The target is the phage-like element PBSX protein XkdM from Eubacteriales.

Target sequence: MEFWLKQGSYSLRLPIPPADYEITWANNNSSFLVEGIGEVSFLGKPKLAEIAPIESFFPNQNYGFCQYTGFPSPKECVELIELMISSGKPIRYVITGTPVNILCSIESFKIKEQDGTGDIYFSLQLKEYRVIT

Starting binder sequence: GPSPEFRRILATARRALREYGREELRIILEIDGPLSDEDLYSIAMNMLVRVGYSPYPPFAKTEEEREQMVEAAREVVREIEAEAAQ

Computed backbone of the complex, before any changes:
């Protein structure tokens, strides 16, 4: 199970996957009382998917638990995501082996260092992106 | 060949891709360019989830069924590309 952020020629596989992921799909349904009939339900169109924050870190060394080797440095990973943000275009969030392949906007990207290793910890907030047509 | 249950799932995926996925596919193709078979398969699965299918058991049980699901998404890609060429 691989976690990818993709936008055009930019592609980043997370070296350390988040501990879990959660995607919420739902319809925008309604119901109300109809005089003489009772409660009636109306099925709506799908809501924008809600994506739990992606929280992990960019390793500054090749730890044994990294998913792959040769990954970009923490600074390079941060710069790549900043380029995706500055483009003003949506990204794709892909979790391999699952139905998660979602066109998203980046709502926030927070980073910090906390232990002197040079590892950069991050929280990435995504929201499904859908144009009105 | 494909099971009767898979044939119904495939028909649903084709409809969902056109009704709910077409505009998203157009944007993805514009930004990312050509999509892999794996991308097409996962996008088709996403459309099925949106119309109420469970996300967990594999819909395609054989490689032939998987290839047909990929082809369902590729059919829509070809339609989008044909429209863009006019």
């Amino acid at each position: 199970m691989e976690f990818w952020l993709k936008q055009g020629s930019y592609s980043l596989r997370l070296p350390i996957p988040p501990a879990d992921y959660e995607i919420t799909w739902a319809n925008n349904n309604s119901s109300f009382l109809v005089e003489g009939i009772g409660e009636v339900s109306f099925l709506g169109k799908p809501k924008l998917a809600e994506i739990a924050p992606i929280e992990s870190f960019f390793p500054n060394q090749n730890y044994g638990f990294c998913q792959y080797t040769g990954f970009p440095s923490p600074k390079e990973c941060v710069e790549l995501i900043e380029l995706m943000i500055s483009s003003g275009k949506p990204i794709r969030y892909v979790i391999t082996g699952t139905p998660v392949n979602i066109l998203c906007s980046i709502e926030s990207f927070k980073i910090k260092e906390q232990d002197g290793t040079g590892d950069i910890y991050f929280s990435l907030q995504l929201k499904e992106y859908r144009v009105i047509t | 060949g494909p099971s009767p249950e898979f044939r119904r799932i495939l028909a649903t995926a084709r409809r969902a891709l056109r009704e709910y996925g077409r505009e998203e596919l157009r944007i993805i193709l514009e930004i990312d360019g050509p999509l892999s078979d794996e991308d097409l398969y996962s996008i088709a699965m996403n459309m099925l989830v949106r119309v109420g299918y469970s996300p967990y058991p594999p819909f395609a049980k054989t490689e032939e069924e998987r290839e047909q699901m990929v082809e369902a998404a590729r059919e829509v890609v070809r339609e989008i590309e044909a429209e863009a060429a006019q």

All structures and binding outcomes described here are computed predictions, with no experimental measurements behind them.

## Round 1: position 24

In silico, the p.Glu24Asn variant's affinity improves over the starting design. In the binder's first helix, Glu24 lies near the similarly charged target Glu128. Asn24 instead rests against target Leu103 and Arg130 and hydrogen-bonds to the Tyr129 backbone. Exchanging a repulsion for a hydrogen bond probably explains the gain, and this variant becomes the baseline.

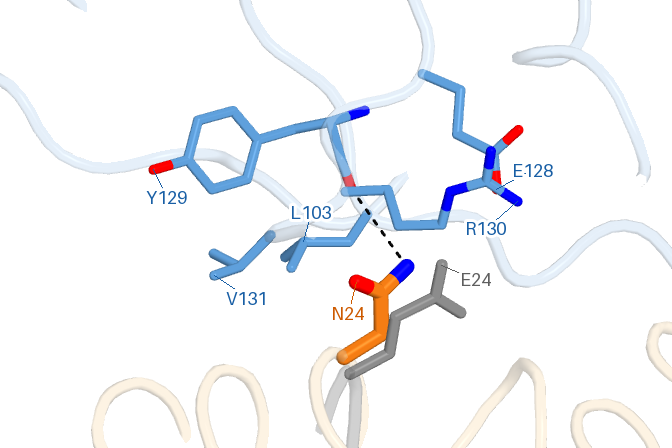
Close-up of p.Glu24Asn, with the old side chain gray, the new one orange, and target Leu103, Glu128, Tyr129, Arg130 and Val131 blue. Each close-up shows one of several predicted models, with close polar atoms joined by dashes; the discussion ignores those that don't recur across predictions.

## Round 2: positions 23 and 43

The binder bearing p.Glu23Asp + p.Ile43Lys is predicted to underperform the baseline by a wide margin. Before editing, Glu23 in helix 1 contacts target Thr133, and Ile43 in helix 2 contacts target Asn101. The variant cannot be placed reliably on the target. A charge at position 43 may be hard to accommodate, but neither edit is isolated, and both are dropped.

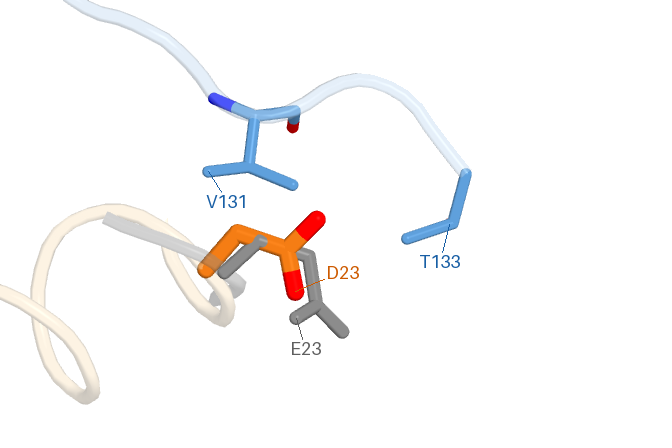
p.Glu23Asp beside target Val131 and Thr133, with the variant superimposed on the baseline pose.

## Round 3: position 23

For p.Glu23Gln, the computed effect on binding is neutral. Where Glu23 leans on target Thr133, Gln23 only grazes Val131 and Thr133. The negative charge therefore seems to contribute little here. The baseline keeps Glu23.

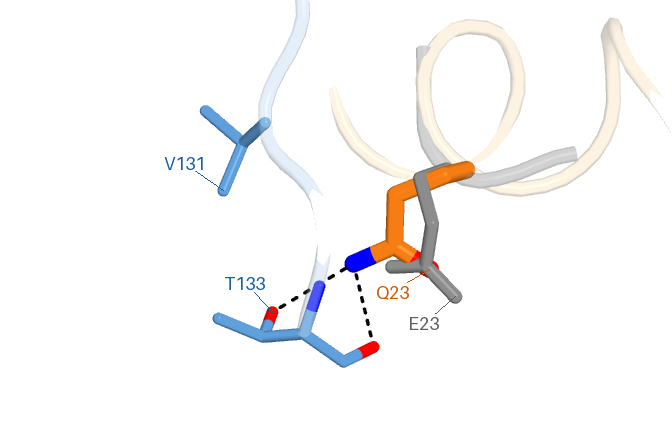
p.Glu23Gln beside target Val131 and Thr133.

## Round 4: positions 35 and 57

The modelled affinity of the p.Leu35His + p.Pro57Ile variant declines sharply relative to the baseline. Both sites are in binder loops: Leu35 brushes target Arg92, and Pro57 has no consistent target contact. The variant has no dependable binding mode, which such sparse contacts do not explain. Altered loop conformation is one possibility. Neither edit is kept.

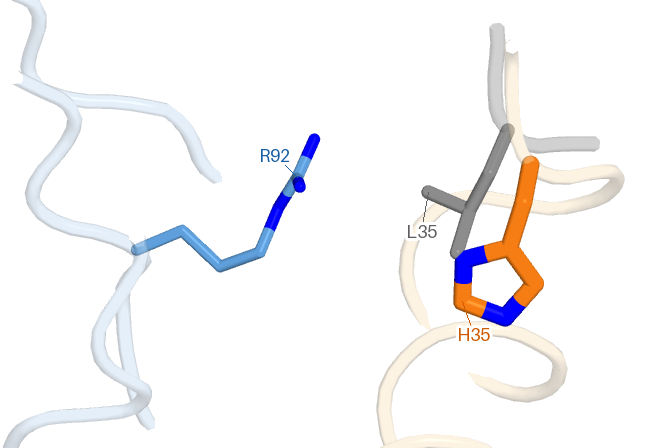
p.Leu35His beside target Arg92.

## Round 5: positions 27 and 32

The binder bearing p.Ile27Thr + p.Asp32His is predicted to fall far short of the baseline. In helix 1, Ile27 lies against target Leu103 and Val131, while Asp32 hydrogen-bonds to the target Gly8 backbone and forms a salt bridge with target Arg92. No convincing complex emerges after editing. Loss of the carboxylate is a plausible cause, although the pair leaves each edit's share unresolved. Both are discarded.

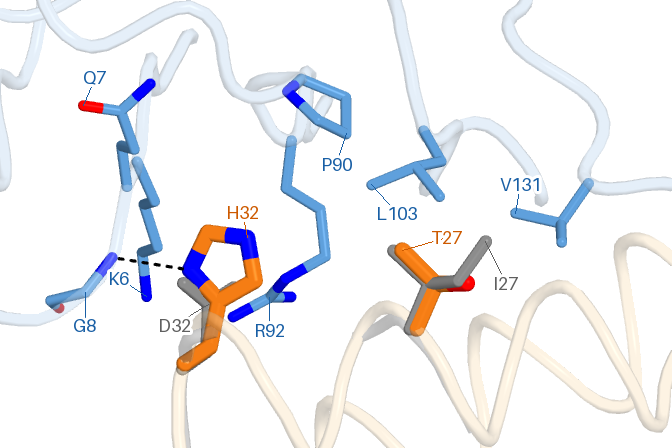
p.Ile27Thr + p.Asp32His with target residues including Gly8, Arg92, Leu103 and Val131.

## Round 6: position 32

For p.Asp32Asn, the predicted effect on binding is strongly unfavorable. Asparagine preserves the size of aspartate and can still hydrogen-bond, but it lacks the charge that pairs with target Arg92. This small change leaves the binder's placement uncertain, suggesting that a carboxylate between target Gly8 and Arg92 anchors the interface. Asp32 stays.

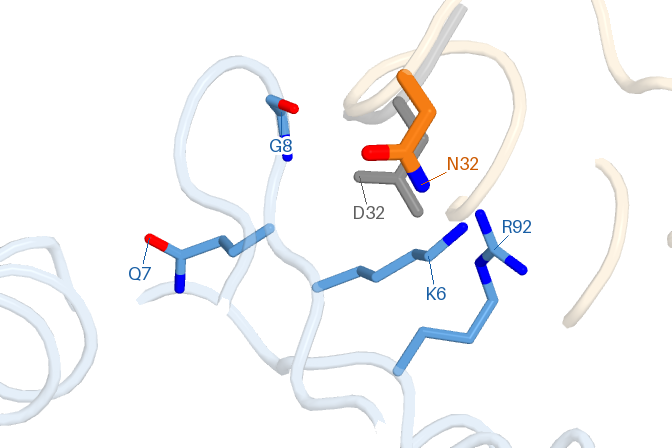
p.Asp32Asn with target Lys6, Gln7, Gly8 and Arg92, the variant overlaid on the baseline pose.

## Round 7: position 67

In silico, the p.Glu67Arg variant's affinity is on par with the baseline. Neither side chain at this helix 3 position makes lasting contact with the target, consistent with a tolerated charge reversal. The edit is not adopted in this round.

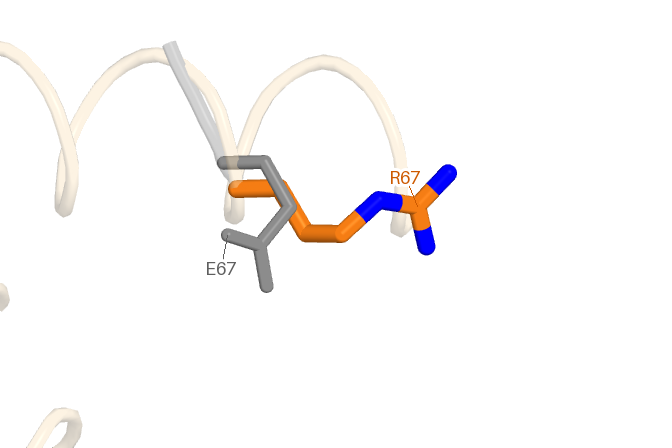
p.Glu67Arg, with no target residue near enough to draw.

## Round 8: position 39

The binder bearing p.Asp39Leu greatly underperforms the baseline in the predictions. Asp39 in helix 2 forms a salt bridge with target Arg92 and a hydrogen bond with target Asn101. A leucine side chain can supply neither, which probably explains why no reliable bound arrangement is found. Asp39 is retained.

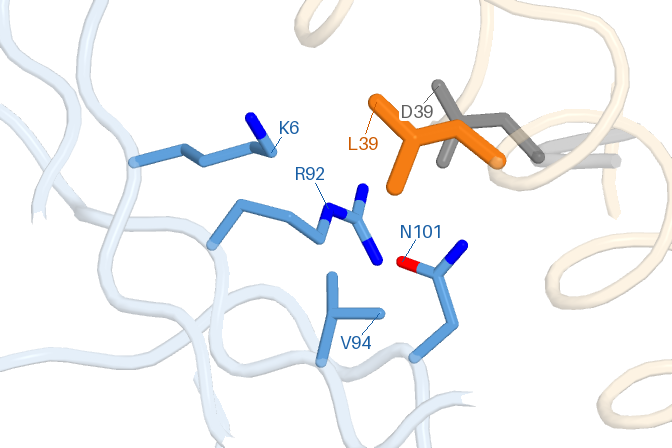
p.Asp39Leu with target Lys6, Arg92, Val94 and Asn101.

## Round 9: position 46

The computed call on p.Asn46Ile is strongly unfavorable for binding. Asn46 in helix 2 hydrogen-bonds to the backbone of target Pro99, whereas the Ile46 variant has no well-defined position on the target. The branched, nonpolar replacement may leave that backbone without a partner or fit poorly against it. The edit is dropped.

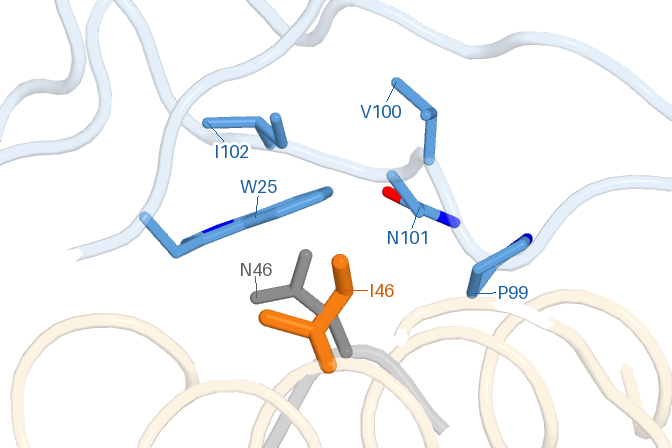
p.Asn46Ile with target Trp25, Pro99, Val100, Asn101 and Ile102.

## Round 10: position 56

The modelled affinity of the p.Tyr56Asn variant roughly matches the baseline. This binder loop position has no persistent target contact as either tyrosine or asparagine, so the aromatic ring appears dispensable. The baseline is unchanged.

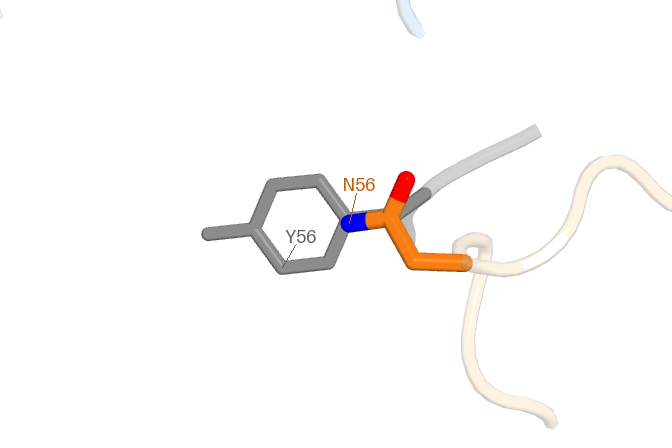
p.Tyr56Asn, with no target residue within drawing range.

## Round 11: position 27

The binder bearing p.Ile27Glu is predicted to outperform the baseline by a large margin. Glu27 sits against target Leu103 and Val131, as Ile27 does, while binder Asn24 loses its contact with target Arg130. These contacts do not account for the gain. Glutamate's methylene groups may preserve the packing while its charged tip reaches solvent. The edit joins p.Glu24Asn in the baseline.

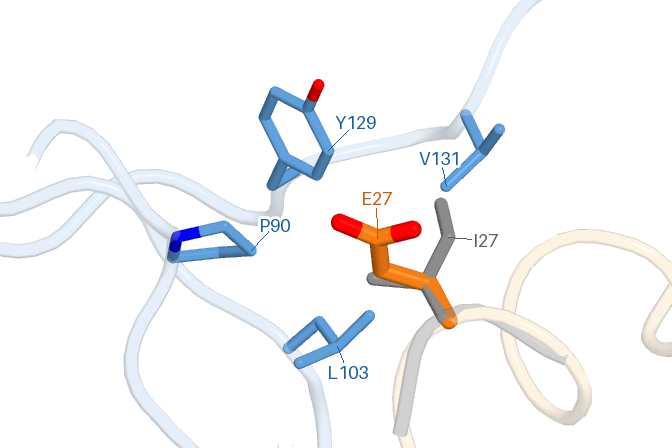
p.Ile27Glu with target Pro90, Leu103, Tyr129 and Val131.

## Round 12: positions 56 and 67

For p.Tyr56Asn + p.Glu67Arg, the predicted effect on binding is favorable. Neither position engages the target steadily before or after, so the contacts offer no explanation. Each edit alone is neutral on the earlier Ile27 baseline, and the gain could reflect either their combination or the new background. Both are carried forward.

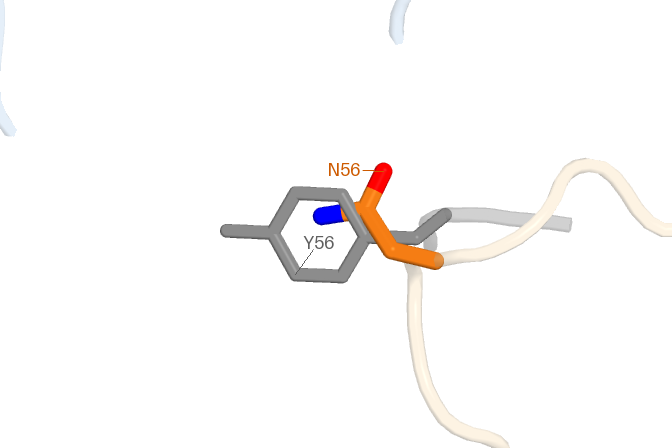
The p.Tyr56Asn site, with no target residue close enough to show.

## Round 13: position 28

In silico, the p.Ile28Leu variant's affinity drops far below the baseline. Ile28 in helix 1 fits against both Arg92 and Leu103 of the target, but Leu28 retains only the Arg92 contact. Because the two side chains are similarly hydrophobic isomers, the loss points to shape complementarity with Leu103. Ile28 remains.

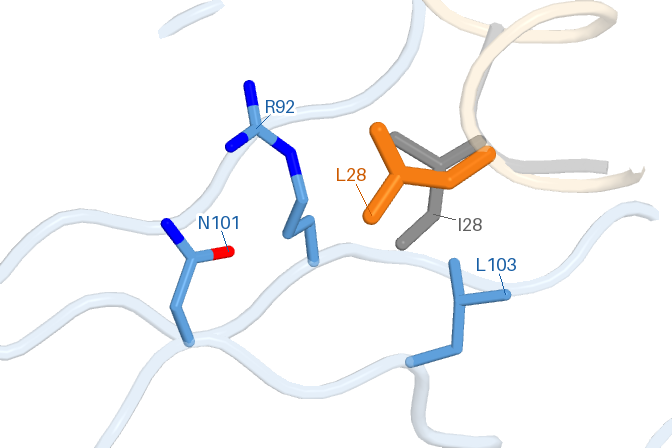
p.Ile28Leu with target Arg92, Asn101 and Leu103.

## Round 14: position 31

The binder bearing p.Ile31Asn is expected to underperform the baseline. Ile31 in helix 1 nestles against target Gln7, Lys89 and Pro90, whereas Asn31 only skims Gly8 and Lys89. Elsewhere, binder Tyr20 trades contact with target Lys45 for packing and a backbone hydrogen bond with Arg130. Binder Asn46 loses target Trp25, and binder Arg50 no longer lies near the like charge of target Arg130. The lost packing apparently outweighs these compensations, and the edit is not kept.

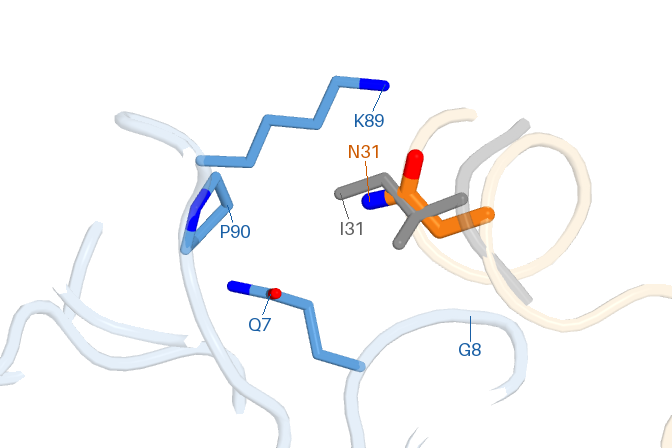
p.Ile31Asn with target Gln7, Gly8, Lys89 and Pro90.

## Round 15: positions 23 and 46

The computed call on p.Glu23Ala + p.Asn46Tyr is strongly unfavorable. In the baseline, Glu23 contacts target Val131 and Thr133, and Asn46 lies against target Trp25 and Pro99 while hydrogen-bonding to the latter's backbone. Neither replacement holds a steady contact. The binder shifts, and its Asn24, Met45 and Arg50 lose their packing with target Leu103, Thr98 and Pro46, respectively. Round 9 makes the loss of Asn46 a likely contributor, though an effect of Ala23 cannot be excluded. Both edits are dropped.

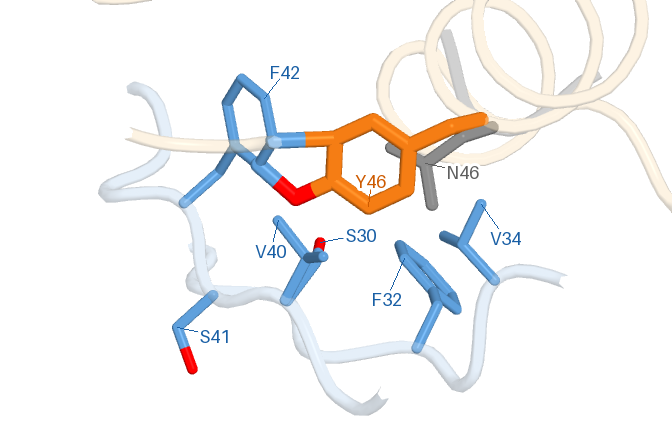
p.Asn46Tyr with target Ser30, Phe32, Val34, Val40, Ser41 and Phe42, the baseline binder overlaid on the variant's pose.

## Round 16: position 39

The modelled affinity of the p.Asp39His variant declines steeply from the baseline. The links from Asp39 to target Arg92 and Asn101 give way to a complex that cannot be modelled with confidence. Histidine can hydrogen-bond, but like leucine it is bulkier than aspartate and lacks a negative charge, suggesting that the site needs a compact acid. The edit is discarded.

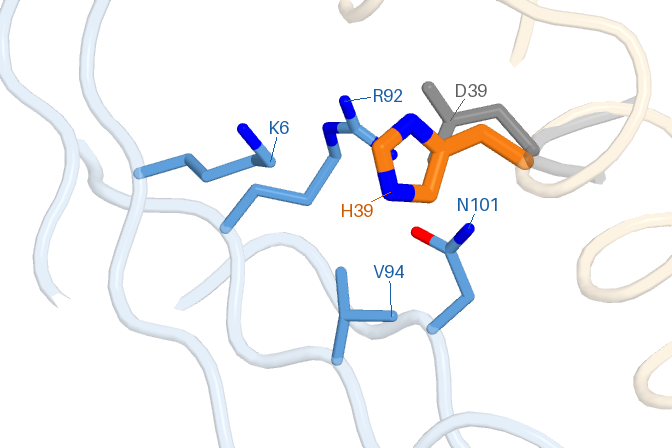
p.Asp39His with target Lys6, Arg92, Val94 and Asn101.

## Final design and target preferences

The best design carries p.Glu24Asn + p.Ile27Glu + p.Tyr56Asn + p.Glu67Arg. It is predicted to bind far better than the starting design, with a confidently modelled interface.

Final binder sequence: GPSPEFRRILATARRALREYGRENLREILEIDGPLSDEDLYSIAMNMLVRVGYSPNPPFAKTEEERRQMVEAAREVVREIEAEAAQ

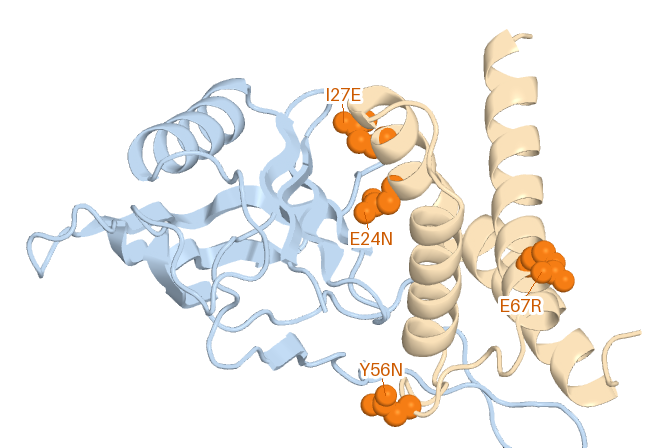
The whole final complex, with the target pale blue, the binder pale orange, and side chains that differ from the start as orange spheres.

The predictions favor a binder that presents short polar anchors from two helices. Asp32 and Asp39 both pair with target Arg92, and they hydrogen-bond to the target's Gly8 backbone and Asn101, respectively. Asn46 meets the target Pro99 backbone. Near target Glu128, a neutral amide is preferred to an acid at position 24, and Asn24 bonds to the backbone of target Tyr129 and Val131 in the final model.

Around these anchors, the predictions favor isoleucine at position 28, against target Arg92 and Leu103, and at position 31, against Gln7, Lys89 and Pro90. Position 27 does much better with glutamate than isoleucine, despite its nonpolar partners. Binder Tyr20, Ser42, Met45, Val49, Arg50 and Val51 also contact the target but are untested, and Ile43 is changed only in a pair. Position 23 tolerates glutamine, while Asn56 and Arg67 help together for reasons that remain unclear.

The changes to avoid, on these predictions, are removing either carboxylate beside target Arg92, replacing Asn46 with a bulkier nonpolar or aromatic residue, and putting a small polar residue at position 31. Even conservative edits such as p.Asp32Asn and p.Ile28Leu carry a large predicted cost, so both charge and shape are worth preserving at these sites.